# Minibinder design against a Nitrosomonas phosphoribosyltransferase domain-containing protein

The target is a phosphoribosyltransferase domain-containing protein from Nitrosomonas.

Target sequence: MTAALRYTYPVDALIQALKYCSNLPLAPILAKLLLAKLPQNNLPDYVIPVPLHPARLRDRGFNQALEISRYLCKKTGCKLLSNACSRTRHTSSQTEIPWKKRKQNVRRAFACQQNFSGKRVALVDDVMTSGATLNELAKVVLRQGAASVQIWVVARAFREYSPKLHLQ

Starting binder: NDNAKLDDGYSKSDYRILLAQLRMIYRAEVAKIERRIREDGGKRAEYEAQIAEANDVYNRMATAIIAAIQ

Computed backbone of the complex, before any changes:
């Protein structure tokens, strides 16, 4: 797992501005910070942004993980697979939900139709909290034949930290 | 020309607006933490570390934005 930042102020406010205020130019800027942390000698064959449920995508209008991945793939030359996987269950909003409830939300939430044929895959998301979302998607990708799965996130939240304390 | 799209699909104008927003967010957070130091001096070192982290994140973000504007 590679993370560019801790999910603490001001990073939590910036990610919220991207997600809920559609401040889209933040995506390439946050992606630049993540790019600087990536292991240049172990780049994947495929990059897969964590998919949003279609209802969430309709409400938000974009997938922030996809926007971050576009920049990363343009700069690294990795192949972006924007449609290889889908989220089939609507899950609750992440950063405003108590830590304990997040595991239950993501069980069997993903499907991937593509066979990854022994290729190396990186999964991209904006925030990793418990890791339940990314672990569930990684299991599906491995079942579909990936040789390895890396995890790339802009920010990592720790269990002892509550983002609600910074929402003001 | 400032509205012309760069390679990432955003304009220099978009990035100037973002930089102004980041500066406002950063200034507001530092002021908030400085008030907490005055109100709770027993945690001064913890709050000063928060300011230093905020400054580091802001500087890295601002440098990346300025590079995009050229």
């Amino acid at each position: 797992m590679t993370a560019a930042l801790r999910y603490t102020y001001p990073v939590d406010a910036l990610i919220q501005a991207l997600k809920y205020c559609s401040n889209l130019p933040l995506a390439p800027i946050l992606a630049k910070l993540l790019l600087a942390k990536l292991p240049q000698n172990n780049l994947p064959d495929y990059v897969i942004p964590v998919p949003l449920h279609p209802a969430r995508l309709r409400d938000r209008g974009f997938n922030q993980a996809l926007e971050i991945s576009r920049y990363l793939c343009k700069k690294t030359g990795c192949k972006l697979l924007s449609n290889a996987c889908s989220r089939t269950r609507h899950t609750s909003s992440q950063t405003e939900i108590p830590w304990k409830k997040r595991k239950q939300n993501v069980r069997r939430a993903f499907a991937c139709q593509q066979n990854f044929s022994g290729k190396r895959v990186a999964l991209v998301d904006d925030v990793m909290t418990s890791g339940a979302t990314l672990n569930e998607l990684a299991k599906v990708v491995l079942r579909q034949g990936a040789a390895s799965v890396q995890i790339w996130v802009v920010a990592r939240a720790f269990r002892e930290y509550s983002p609600k304390l910074h929402l003001q | 020309n400032d509205n012309a799209k760069l390679d990432d699909g955003y304009s220099k104008s978009d990035y100037r607006i973002l930089l102004a927003q980041l500066r406002m967010i950063y200034r507001a957070e530092v002021a908030k933490i400085e008030r907490r130091i005055r109100e709770d001096g027993g945690k001064r070192a913890e709050y000063e570390a928060q300011i230093a982290e905020a400054n580091d994140v802001y500087n890295r973000m601002a440098t990346a934005i300025i590079a995009a504007i050229q």

All structures and outcomes here come from computation, not from experiment.

## The binder's loop and the flanks of its helices

Trial 1 makes the replacements E29K and R60L in the starting binder, which serves as the working design. Binder E29, in helix 1, rests against target Y9, while R60, in helix 2, lies near the similarly charged target K37. The variant is predicted to be less able to bind, and is dropped. K29 keeps the contact with target Y9, and L60 meets target L33. Removing an apparent repulsion is evidently not enough, though either replacement could carry the cost.

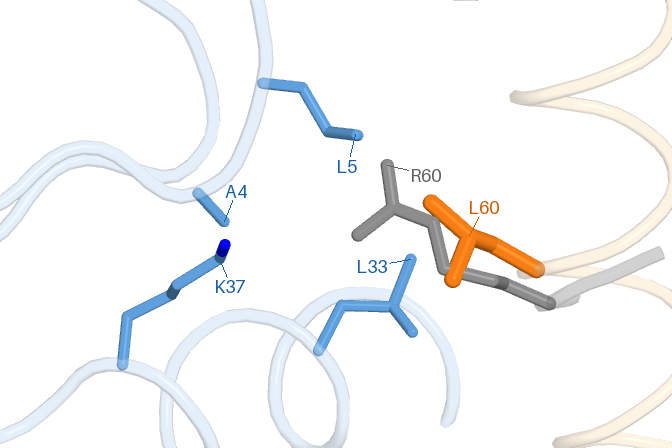
R60L near target L33 and K37, with the old side chain gray, the new one orange and target residues blue. Throughout, dashed lines are the polar contacts of just the one model drawn; some don't hold up in repeat predictions, and the text doesn't count them.

Trial 2 pairs D7E with L18I. Binder D7, in the loop, has a backbone hydrogen bond with target K74, and binder L18 lies against target P25 and L26. The pair is predicted to worsen binding greatly. E7 keeps its bond and adds a salt bridge to target K75, and I18 retains both neighbors, so the contacts do not explain the loss.

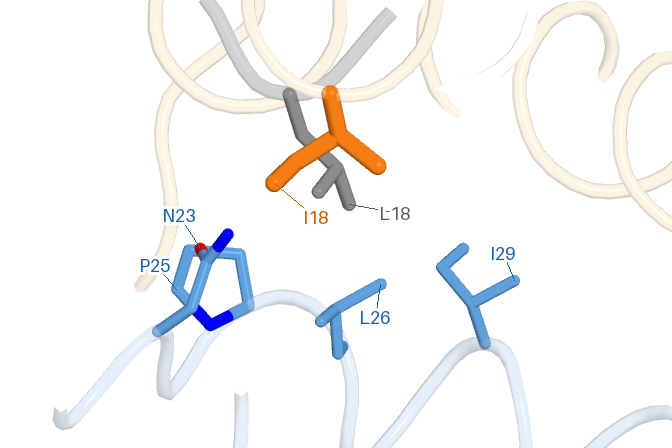
L18I beside target P25, L26 and I29.

Trial 3 combines E29Q, at the contact with target Y9, and A64V, where alanine touches target I29 and has a backbone hydrogen bond with target K32. Relative to the working design, this is expected to bind about the same, and it is not kept. Q29 adds a hydrogen bond to the backbone of target Y9. V64 leans on target I29 and K32 without the old bond, and binder M61 loses target L30 and L33. Gains and losses may cancel.

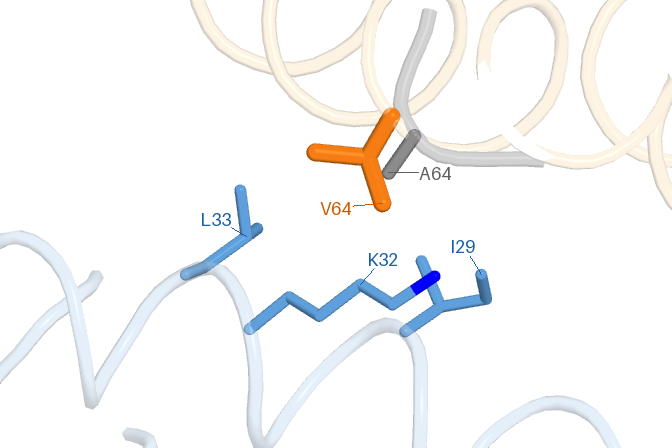
A64V with target I29, K32 and L33.

Trial 4 makes D8L and D14S. Binder D8 only grazes target P28 and K74, as D14 does target P25. The variant is expected to be less able to bind. L8 settles against target P28 and Y71, S14 stays marginal, and binder R36 comes near target K164. That meeting of positive charges may offset the added nonpolar contact.

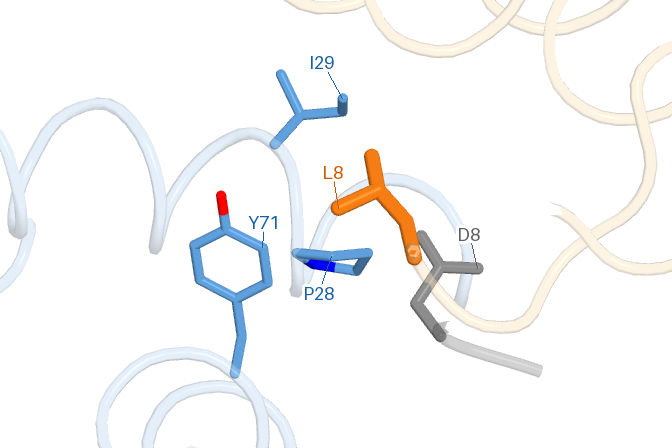
D8L with target P28, I29 and Y71.

In trial 5, consider K32T and A68L. Binder K32 has no lasting target partner, and A68 just brushes target K32. Together the replacements tend to worsen predicted binding. T32 remains unengaged and L68 merely skims target I29, leaving no clear cause at the interface.

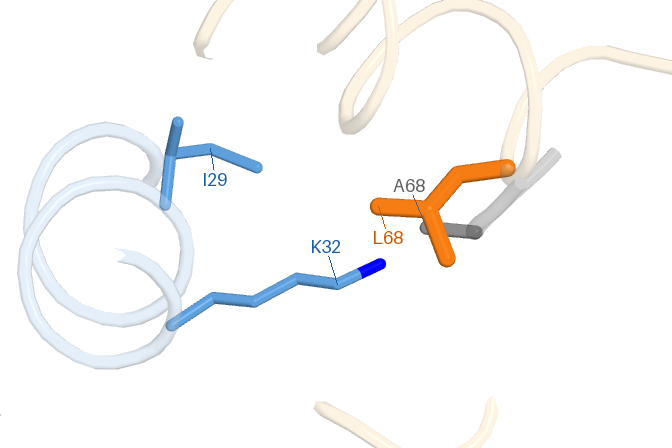
A68L near target I29 and K32.

## Around target P10 and P25

Trial 6 makes E53N and V57R in helix 2. Binder E53 forms a salt bridge with target R6 and a hydrogen bond with T8, while V57 sits against target P10 and V11. Relative to the working design, this is predicted to bind far worse. The binder can no longer be placed reliably on the target. Plausibly, losing an acid and adding a bulky positive side chain suits neither target R6 nor the nonpolar patch beside it.

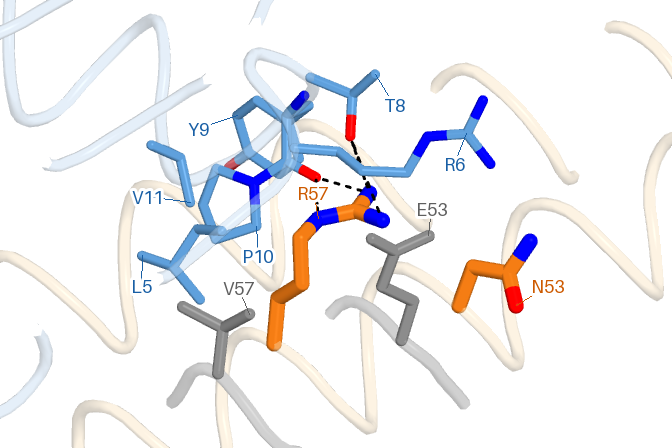
V57R and E53N with target R6, T8, P10 and V11.

Trial 7 joins Y15E to I25V. Binder Y15 covers target P25 and I29, and I25 touches target Y9, with a backbone hydrogen bond to it. The variant is modelled as far less able to bind. E15 finds no stable partner, and the binder shifts, setting V25 against target Y9, P10 and A13. The bond to target K74 and the salt bridge to target R6 disappear. A carboxylate is probably a poor substitute for a ring on this nonpolar surface, though V25 may contribute.

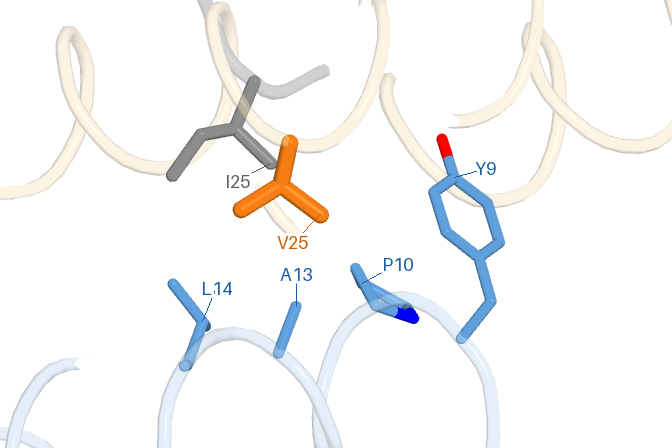
I25V with target Y9, P10, A13 and L14.

Trial 8 replaces the same tyrosine through Y15R and adds A54S, where alanine lightly touches target P10. The pair is predicted to worsen binding greatly, and no dependable bound arrangement emerges. With both charges faring badly at binder position 15, the ring's contact with target P25 and I29 looks important, although neither trial changes it alone.

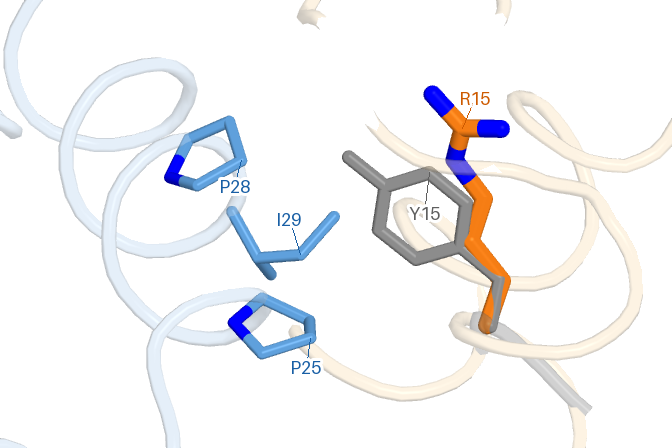
Y15R beside target P25, P28 and I29.

Trial 9 introduces L18Y and A54F. Binder L18 contacts target P25 and L26, and A54 is at the fringe of target P10. Relative to the working design, this is predicted to bind about the same, and it is set aside. The binder shifts, with Y18 also reaching target L18 and I29, and F54 covering target P10 and L14. Binder Q21 loses its hydrogen bond to target N23, and M61 leaves target L30 and L33, perhaps balancing the gains.

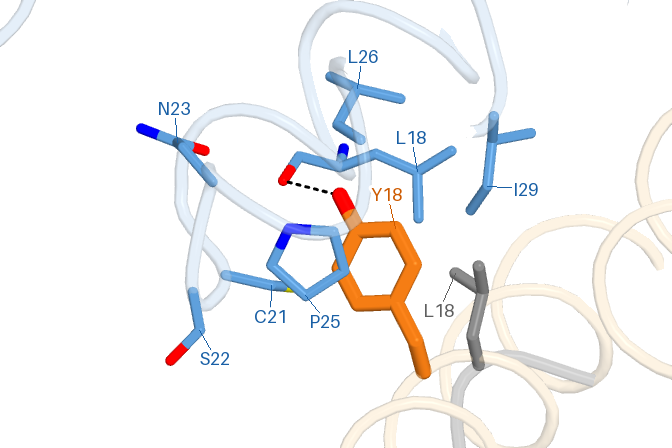
Binder L18Y among target L18, P25, L26 and I29.

## Along both binder helices

Trial 10 makes Q21M and R60M. Binder Q21 hydrogen-bonds to target N23, and R60 lies near target K37. The variant is expected to be less able to bind. M21 makes only glancing contact with target L14 and N23, while M60 meets target L33. Giving up a hydrogen bond for so little packing may hurt, as may losing the arginine.

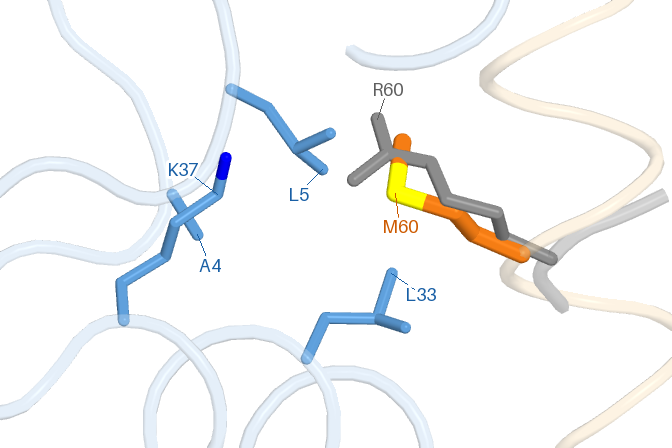
R60M with target A4, L5, L33 and K37.

In trial 11, consider L18Y with E29I, at the binder's contacts with target P25 and L26 and with target Y9, respectively. The pair is predicted to improve binding greatly, and the variant becomes the working design. The binder shifts, and its I29 lies against target A13 and L14 while Y18 spans target L18, P25, L26 and I29. Binder L22 and I25 also reach target L18, although the salt bridge to target R6 is lost.

Trial 9 contains L18Y without a net gain, which points toward E29I, alone or in cooperation with the tyrosine. Unlike glutamate, lysine or glutamine, isoleucine may let helix 1 settle along the nonpolar face of the target's helix.

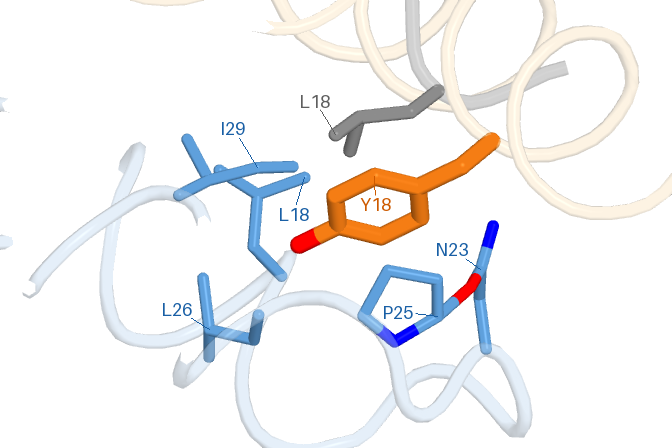
Binder L18Y with target L18, N23, P25, L26 and I29.

Trial 12 adds D14E and R60I to this design. Binder D14 grazes target N23, and R60, still near target K37, now hydrogen-bonds to the backbone of target A4. Relative to the working design, the variant is predicted to bind worse. E14 only brushes target L24, and I60 touches target L33. Isoleucine's side chain cannot supply the bond to target A4, which may account for part of the loss.

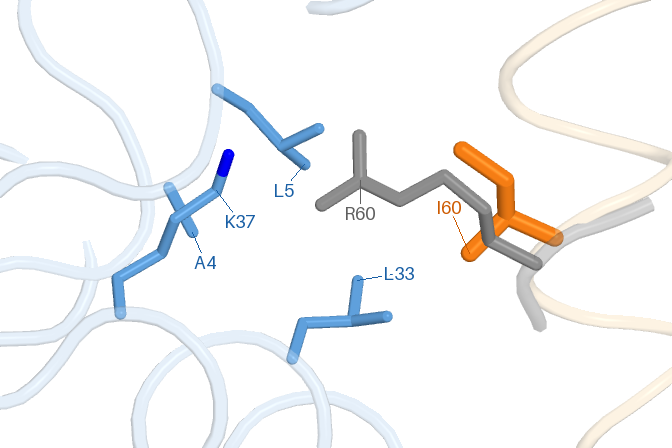
R60I near target A4, L33 and K37.

Trial 13 makes Y26P and I33Y. Binder Y26 skims target L14, and I33 rests on target Y9 and P10. The variant is expected to be less able to bind. P26 has no persistent target contact, Y33 hardly reaches target Y9, and binder Y18 and L22 lose target L18. Proline may distort helix 1, or tyrosine may fit poorly in the isoleucine's place.

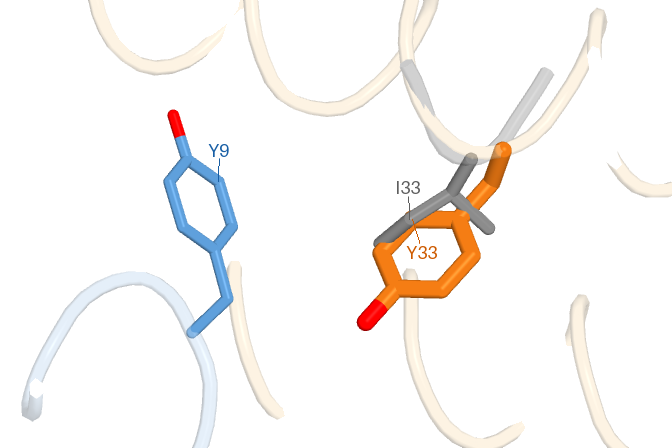
I33Y near target Y9, with the old binder laid onto the new pose.

Trial 14 pairs D7Y with R60Y, replacing residues that hydrogen-bond with target K74 and A4, respectively. Together they tend to make predicted binding far worse. Both bonds go: Y7 simply leans on target K74, while Y60 contacts target K32 and L33 and bonds to the K32 backbone. Binder Y10 loses target P28 and Y15 loses target I29, suggesting that the new rings disturb the seating of the existing ones.

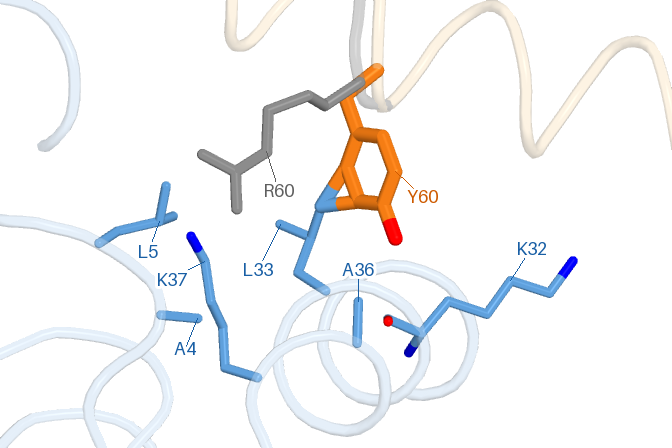
R60Y with target A4, K32, L33 and K37.

## Around target L14, L18 and L24

Trial 15 makes Y18L, restoring the original leucine, together with A54L. Binder Y18 spans target L18, P25, L26 and I29, and A54 touches target P10. Relative to the working design, this is predicted to bind better, and it takes over that role, carrying E29I forward.

Binder L18 now meets target L24 and P25, and L54 reaches both target P10 and L14. Binder E53 regains its salt bridge with target R6. Leucine at position 54 plausibly fills space that alanine leaves open, though its effect is not isolated, and phenylalanine reaches the same partners in trial 9 without a net gain. Tyrosine at position 18 appears dispensable.

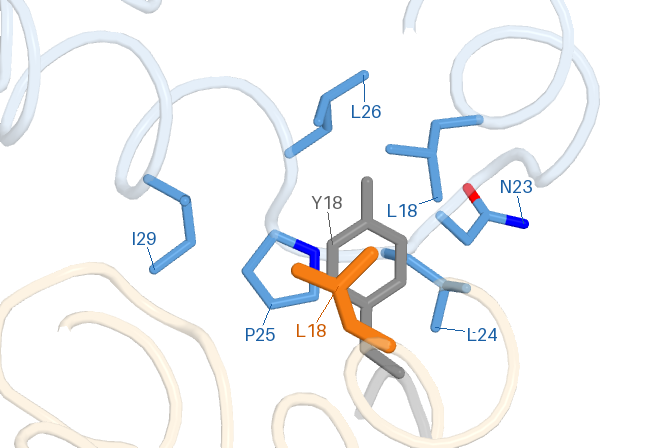
Binder Y18L among target L18, L24, P25, L26 and I29.

Trial 16 introduces D8W and M61Y. Binder D8 lies against target P28, and M61 against target L18 and I29. The variant is predicted to be far less able to bind. Its position on the target is too uncertain for contacts to be read. A rigid ring may not fit where flexible methionine does, but the tryptophan could also be responsible.

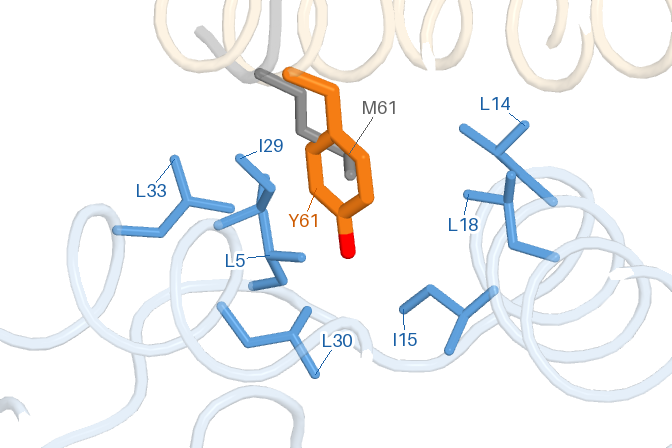
M61Y among target L14, L18, I29, L30 and L33.

In trial 17, consider I17L and K32R. Binder I17 touches target L24, and K32 only grazes target Y9. The pair tends to leave predicted binding about where it is, and is not kept. L17 and R32 have the same partners as before, consistent with replacements that preserve each side chain's character.

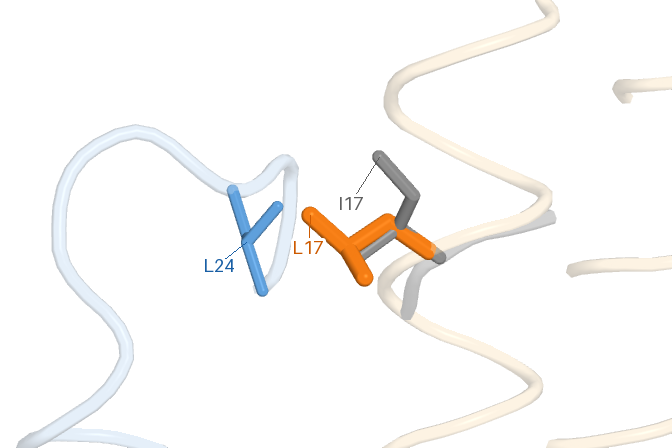
I17L beside target L24.

## The interface as a whole

The best design is that of trial 15, which differs from the start by E29I and A54L and is predicted to bind far better.

Final binder: NDNAKLDDGYSKSDYRILLAQLRMIYRAIVAKIERRIREDGGKRAEYEAQIAELNDVYNRMATAIIAAIQ

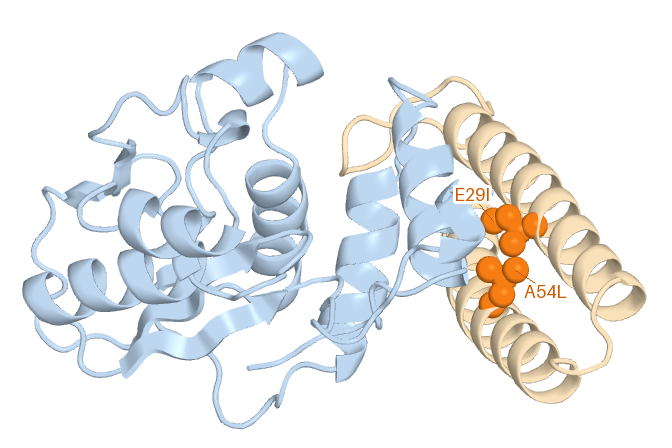
The final complex, with the target pale blue, the binder pale orange and the E29I and A54L side chains as orange spheres.

The predictions favor a continuous nonpolar face against target P10, A13, L14, A17 and L18. Medium-sized aliphatic side chains supply it: binder I29 and L54, alongside L22, I25 and I33, with V57 against target L5 and V11. On the patch formed by target L24, P25, P28 and I29, they favor keeping the rings of binder Y10 and Y15, leucine or tyrosine at position 18, and flexible M61.

Around these patches, the favored design keeps polar links from binder D7 to target K74, E53 to target R6, R36 to target Y9, and R60 to the backbone of target A4. Every variant lacking binder R60 is predicted to bind worse, even though that arginine sits near target K37.

Because the replacements come in pairs, individual cautions remain tentative. The predictions disfavor variants with charge at binder position 15 or 57, isoleucine at 18, proline within helix 1, or bulky rings at 7, 8, 33, 60 or 61. They favor added nonpolar contact where it extends the face against target L14, rather than at the expense of the polar residues around the rim.